Designing a minibinder against a HigA family antidote protein

A tryptophan sits among leucines and a phenylalanine on the helical surface of this target, an addiction module antidote protein of the HigA family from Coriobacteriia. The sequence used may be just one domain of it.

Target sequence: MGISQYRLAKAIHKPQSAISDIVHGRRAITTEMAWLLSQALGTTPQFWLNLETTYQLKTFDTTAMPQVVAL

Starting 79-residue binder: MSKSEELAERAAYTLVLIFPPRILKKIAKKAGLKSPKDLLREMIEENAEYLGDLKDPDKFLKYAEEALEEEEEEEEEEQ

The predicted pose of the binder on its target:
Amino acid sequence: MGISQYRLAKAIHKPQSAISDIVHGRRAITTEMAWLLSQALGTTPQFWLNLETTYQLKTFDTTAMPQVVAL
Amino acid sequence: MSKSEELAERAAYTLVLIFPPRILKKIAKKAGLKSPKDLLREMIEENAEYLGDLKDPDKFLKYAEEALEEEEEEEEEEQ
Repeated sequence: MGISQYRLAKAIHKPQSAISDIVHGRRAITTEMAWLLSQALGTTPQFWLNLETTYQLKTFDTTAMPQVVAL
Repeated sequence: MSKSEELAERAAYTLVLIFPPRILKKIAKKAGLKSPKDLLREMIEENAEYLGDLKDPDKFLKYAEEALEEEEEEEEEEQ
């Protein structure tokens, strides 16, 4: 049984575009969003923030980054 | 089904809504993991202590794996 972006957005009192932007990677999960999700779903806010951090680190493209020399 | 289990199921399906199979496949491939399921398990296990009122990480993982399978079927049907 899936949950729709529409139902999620309604539950946390946000427009569906806020959910769609996160789902499509156009916006990060903010602290506000993490808190709202935690209230709706019974998690902590930290759970969602940690997942966002993991996502960002795993998708970050380092090929364009300059070489950095350790201090 | 208890209220706690219903909440765990909803949270697991929400997790997969936000990190759907197409995203997990990309990350798993880049990270050298065998499958999006392996990545999903790793993400949940690393953060199990933050599940709050969802006290059973193994049940949460089971629901998340079910959600992943359902979303994979939907993505294949849309092709």

The binder's first helix lay across that tryptophan, target W48, and nearby L41. Its second helix met target Y55, while its third helix and the following loop covered target F47. All structures and binding effects described here were predicted by computer, and none was measured. Each candidate was made from the current lead and compared with it, and mutations always refer to the binder.

The first candidate was L54I, at a loop leucine resting against target G42. The modelled interaction got stronger, and this became the current lead. The isoleucine only grazed target L41, G42 and T43, and binder A11 eased away from target L41, so the contacts don't explain the gain.

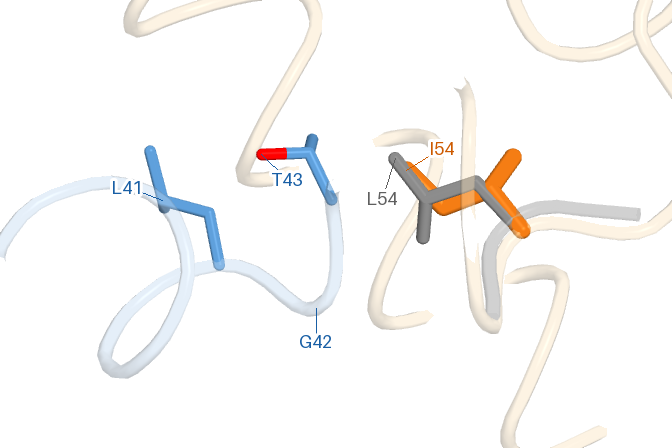
L54I beside target L41, G42 and T43, with the old side chain gray, the new one orange and target residues blue. Throughout, dashed lines are the polar contacts of just the one model drawn; only those that persist from model to model count as bonds in the text.

Next came L7I/I18D/K30V/Y50M. Binder L7 had touched target L41 and G42, I18 lay on target W48, and K30 hydrogen-bonded to the backbone of target F60. Binder Y50 covered target Q46 and F47 while its backbone bonded to target T44. The set was computed to be highly unfavorable, and the binder could not be placed reliably. Burying aspartate against tryptophan and losing the tyrosine ring are both plausible causes.

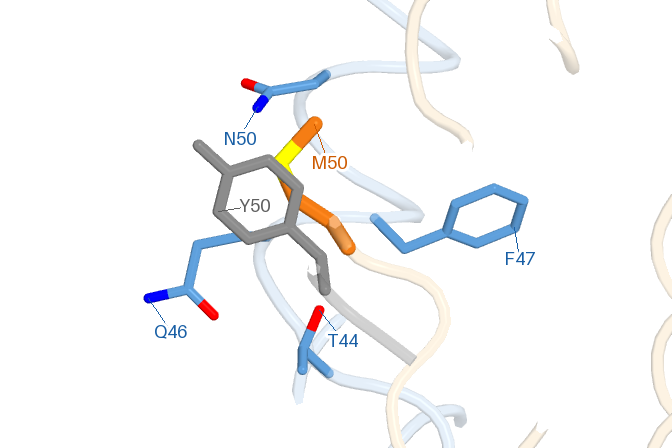
Y50M with target T44, Q46, F47 and N50.

E9Y/D53K changed a first-helix glutamate touching target M1 and a loop aspartate bonded to target G42, backbone to backbone. The modelled interaction stayed about the same, and the lead was kept. The tyrosine added a hydrogen bond to the backbone of target M1. The lysine preserved the G42 bond, which needs no particular side chain.

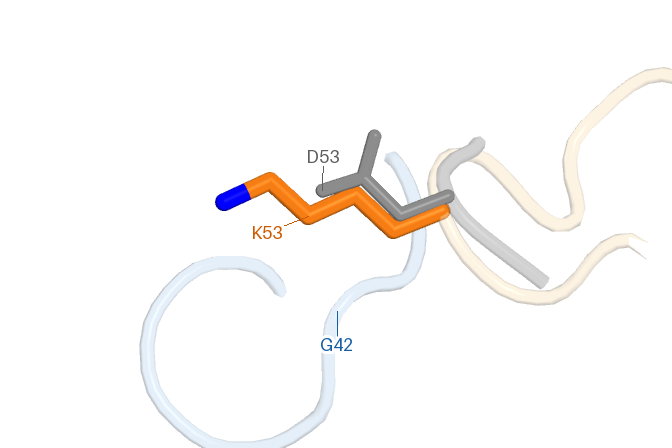
D53K next to target G42.

In R10N/I18L, both in the first helix, the arginine had skimmed target I3 and L41 and the isoleucine sat on target W48. The pair was computed to be favorable and was carried forward. The asparagine settled against target I3, and the leucine kept the tryptophan contact. Removing a positive charge that had started near target R7 may have helped, as may leucine's greater liking for helices.

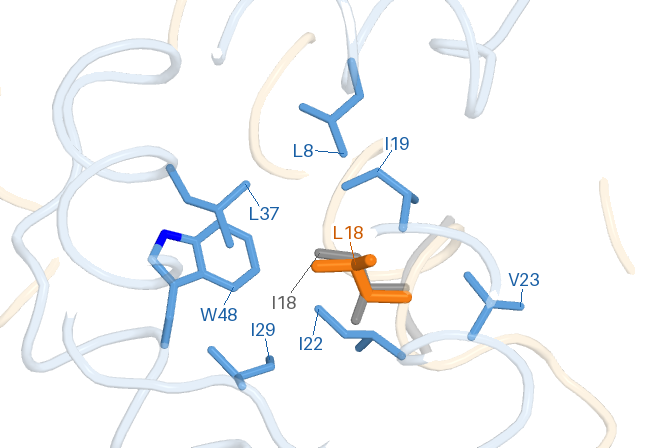
I18L among target I22, V23, L37 and W48.

Y13M/L17S replaced first-helix residues that covered target M1 and G2 (the tyrosine) and Q5 (the leucine). This weakened the modelled interaction and was dropped. The methionine held only target G2, and the serine hardly reached target Q5 and V23, so the pair probably buried less of the target's N-terminal region.

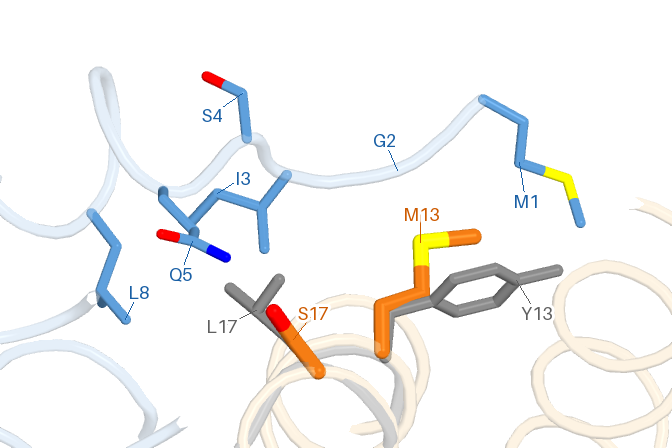
Y13M and L17S along target M1 through Q5.

L15T/L17K/R22L/A31G spanned the first two helices. Binder L15 touched target W48, L17 touched target Q5, R22 bonded to the backbone of target V23, and A31 just brushed target K58. The modelled interaction became much weaker. The threonine still met the tryptophan, but the lysine only grazed target V23, and positions 22 and 31 had no stable partner. Besides the lost contacts, threonine and glycine may have loosened the helices.

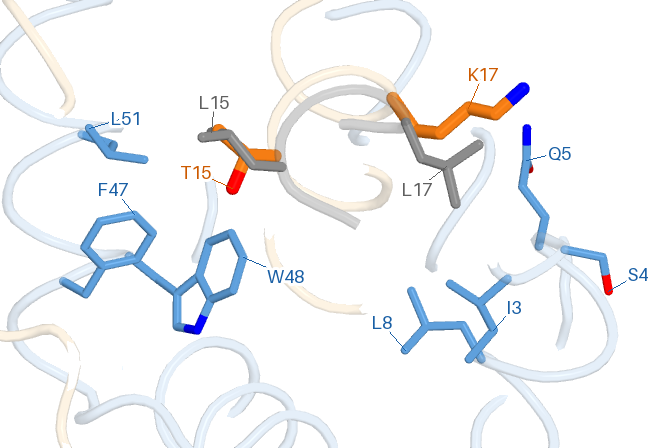
L17K and L15T with target Q5, L8, F47 and W48.

A11K/Y50S altered an alanine lying lightly against target L41, T43 and W48, plus the loop tyrosine on target T44, Q46 and F47. The result was computed to be very unfavorable, with no trustworthy placement of the binder. Lysine likely fits poorly in that hydrophobic spot, and serine cannot cover a phenylalanine as tyrosine does. Either could be responsible.

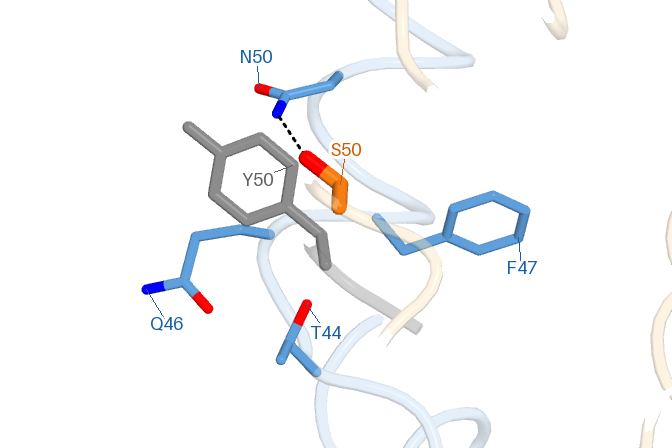
Y50S with target T44, Q46, F47 and N50.

L7Y was tested alone, at the first-helix leucine on target L41 and G42. The modelled interaction was essentially unchanged, so leucine stayed. The tyrosine touched the same residues, suggesting room for a ring but little to gain from one.

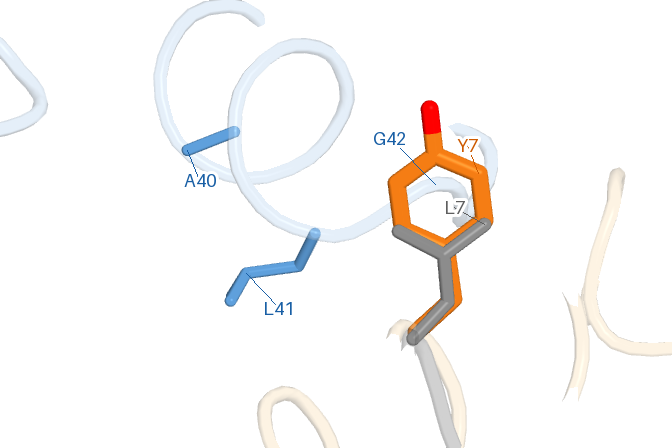
L7Y beside target A40, L41 and G42.

T14Q/R22I changed a threonine nestled among target L8, L41 and W48, and the arginine bonded to the backbone of target V23. A much weaker modelled interaction followed. The glutamine lost W48, the isoleucine found no lasting contact, and binder L7 left target L41. A longer polar side chain may have shifted the first helix, though the missing arginine bond could also matter.

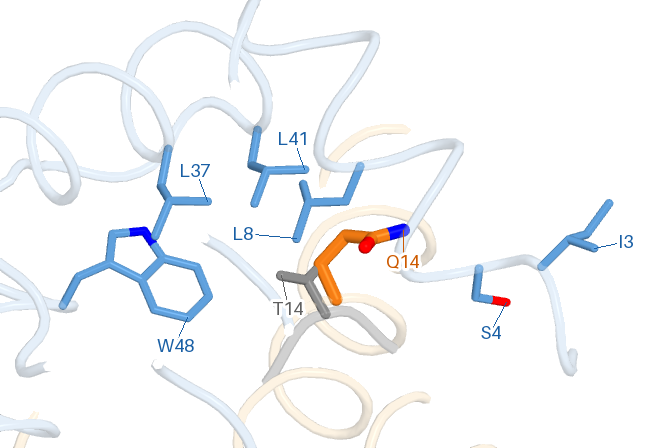
T14Q among target L8, L37, L41 and W48.

E9Y/L17M combined mutations at a glutamate that now had no steady partner and at the leucine on target Q5. The modelled interaction strengthened, giving a new lead. The tyrosine lay on target G2 and bonded to its backbone, while the methionine reached target I3, S4, Q5 and V23. Its flexible, nonpolar chain seems to suit that stretch. E9Y had made no difference alongside D53K, which hints at L17M without isolating it.

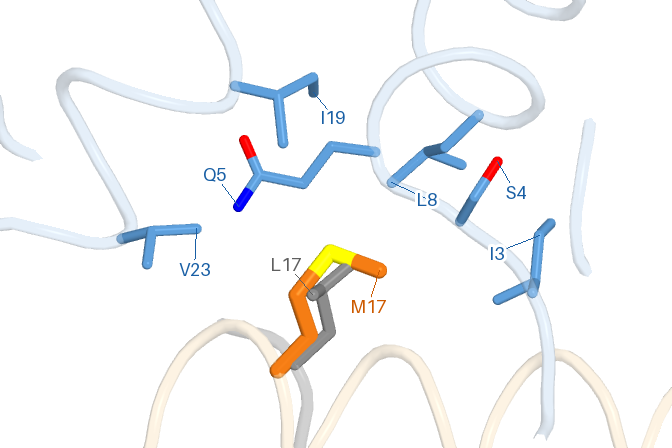
L17M with target I3, S4, Q5 and V23.

A11H/D53R involved the alanine near target L41, T43 and W48 and the aspartate bonded to target G42. The pair was computed to be strongly unfavorable. The arginine kept the backbone bond, and the histidine pressed against the alanine's neighbours and target F47. However, binder L7 lost its contacts and Y9 its hydrogen bond, as though the ring had wedged the helix away.

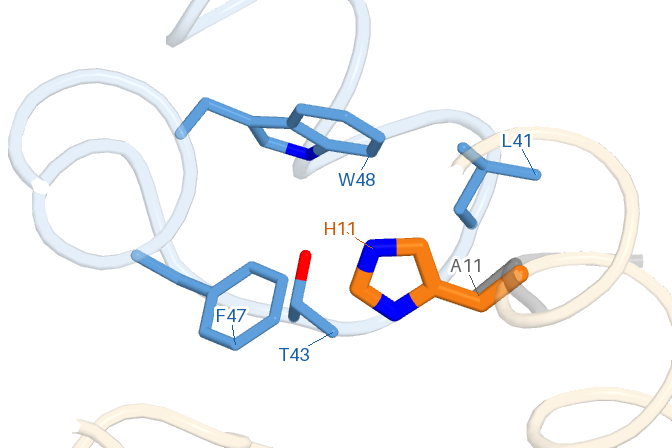
A11H facing target L41, T43, F47 and W48.

With Y9H/L51I, the old tyrosine had been bonded to target G2 and the old loop leucine had leaned on target F47. The modelled interaction got weaker. The histidine lost the bond and only skimmed target M1 and G2, while the isoleucine made glancing contact with target F47 and G42 through T44. Both replacements probably lacked the necessary reach.

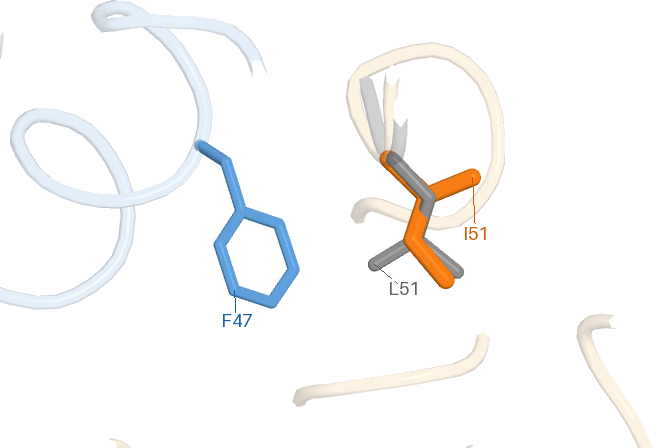
L51I next to target F47.

A11L/I23H paired the alanine facing target L41, T43 and W48 with a second-helix isoleucine on target Y55. It was computed to be unfavorable. The leucine met the alanine's neighbours more closely, and the histidine kept Y55 and bonded to the backbone of target V23. Yet binder T14 lost target W48 and binder D53 lost its bond to target G42, again suggesting crowding at position 11.

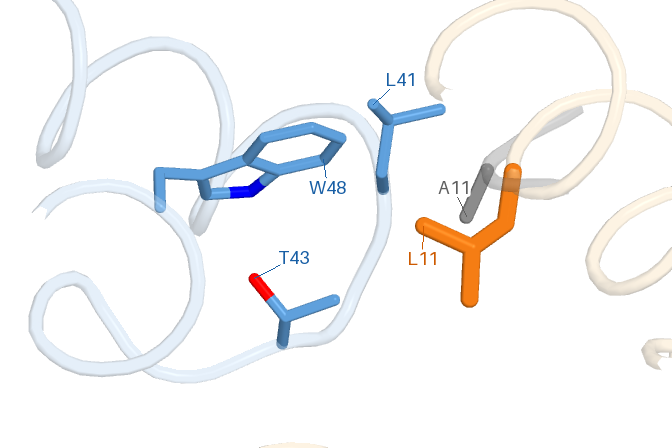
A11L facing target L41, T43 and W48.

A11F changed only that alanine, with its light touch on target L41, T43 and W48. The modelled interaction weakened sharply. The phenylalanine contacted those residues and target F47, but binder Y50 lost its backbone-to-backbone bond with target T44. Lysine, histidine and leucine had also appeared here in losing candidates, so the simplest inference is that there is room for only a small side chain.

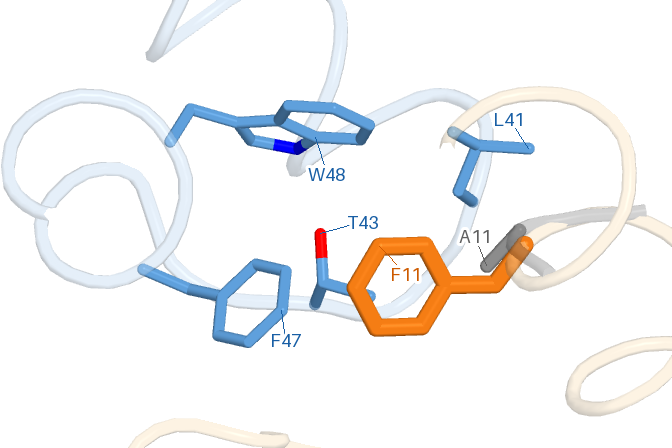
A11F facing target L41, T43, F47 and W48.

K26E/I27L/A31S/L39V fell mostly in the second helix. Binder K26 touched target T59, I27 lay on target Y55 and K58, and A31 brushed target K58, while third-helix L39 had no steady target contact. The set was computed to be favorable and became the current lead. Positions 26 and 27 kept their partners, and the valine stayed clear of the target. The serine hydrogen-bonded to target K58, which also gained a salt bridge from binder E42. Better polar pairing around that lysine is a likely reason, though no mutation can be credited alone.

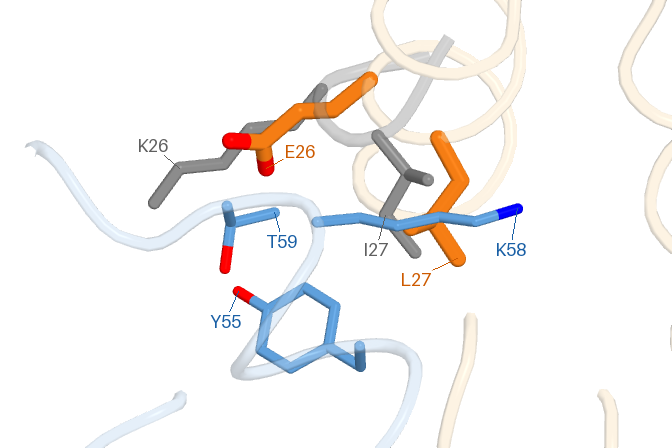
I27L and K26E with target Y55, K58 and T59.

L7K/L15A/E26Y/I54E replaced residues touching, respectively, target L41 and G42, target W48, target T59 and, faintly, target L41 through T43. The modelled interaction came out weaker. The alanine and tyrosine held their contacts, but the lysine only grazed target L41, the glutamate had no stable partner, and binder D53 lost its backbone bond. Charges probably suit the nonpolar patch around target L41 poorly.

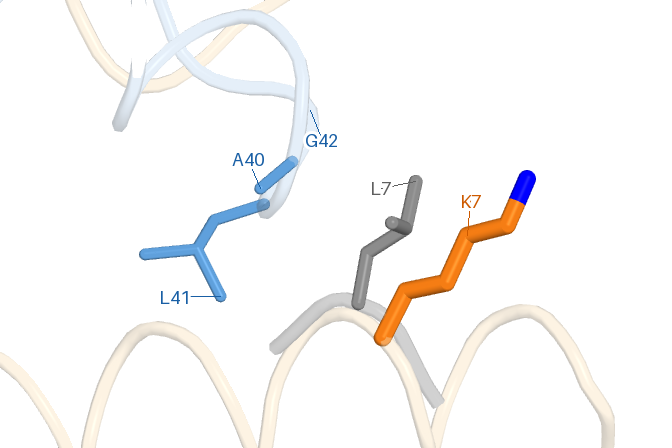
L7K beside target A40, L41 and G42.

In M17K/R22Q/I23A/E42M, the methionine had spanned target I3, S4, Q5 and L8, and the arginine had skimmed target V23 and H24. The isoleucine sat on target Y55, and the glutamate paired with target K58. This was computed to be far less favorable. The alanine kept Y55, but the lysine only brushed target I3 and V23, the glutamine lost touch, and the new methionine just grazed target T54. Both the salt bridge and the bond from binder S31 to target K58 vanished, so losses at separate patches likely added up.

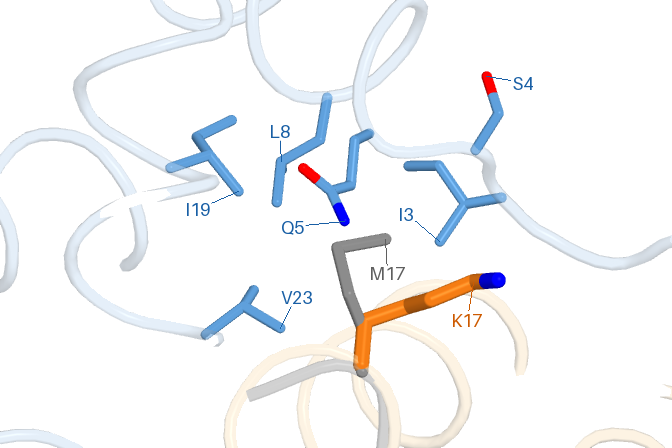
M17K with target I3, S4, Q5 and L8.

Y9A/I23V/L27P/N47Y changed the tyrosine on target M1 and G2, two residues on target Y55, and a third-helix asparagine that touched target F47 and bonded to target N50. The modelled interaction got weaker. The valine and proline kept Y55, and the new tyrosine spread over target F47, N50 and L51 and bonded to target T54. But the alanine made no steady contact and binder S31 lost its bond to target K58, perhaps because proline distorted the second helix.

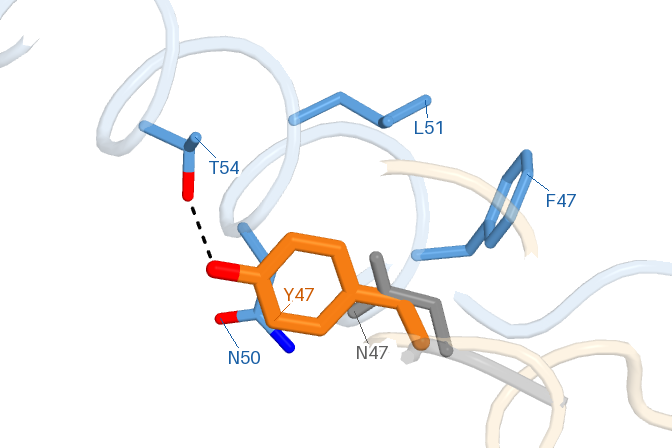
N47Y with target F47, N50, L51 and T54.

The best design overall therefore carried E9Y/R10N/L17M/I18L/K26E/I27L/A31S/L39V/L54I. Its modelled interaction was much stronger than that of the starting binder, and its interface was predicted with confidence.

Final sequence: MSKSEELAYNAAYTLVMLFPPRILKELAKKSGLKSPKDVLREMIEENAEYLGDIKDPDKFLKYAEEALEEEEEEEEEEQ

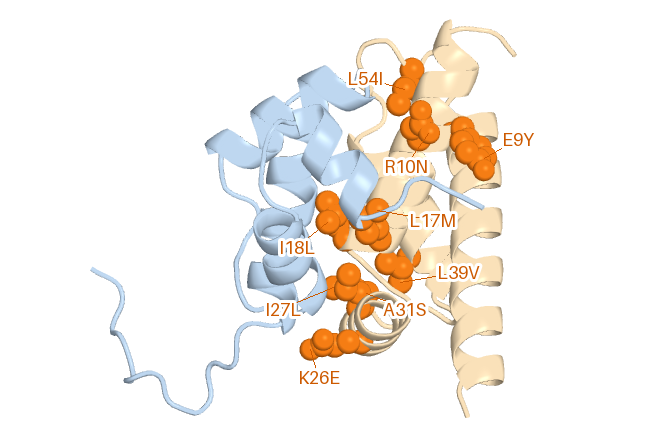
The final complex, with the target pale blue, the binder pale orange and side chains that differ from the start as orange spheres.

The predictions favor a close, mostly nonpolar fit around target L41 and W48, supplied by binder T14, L15 and L18, with leucine or tyrosine at binder position 7 and a small alanine at 11. Along the target's N-terminus they favor binder Y9, Y13 and a long, uncharged M17. Target F47 is covered by binder N47, Y50, L51 and F60, with the backbone of that loop bonded to target G42 and T44. Target Y55 takes hydrophobic side chains at binder positions 19, 23 and 27, and target K58 takes polar partners such as binder S31 and E42.

The clearest thing the predictions disfavor is bulk at binder position 11, even when it adds contacts. On less direct evidence, since these came with other mutations, they also argue against charges at binder positions 7, 17 and 18, glutamine at 14, replacing Y50, and glycine or proline in the second helix.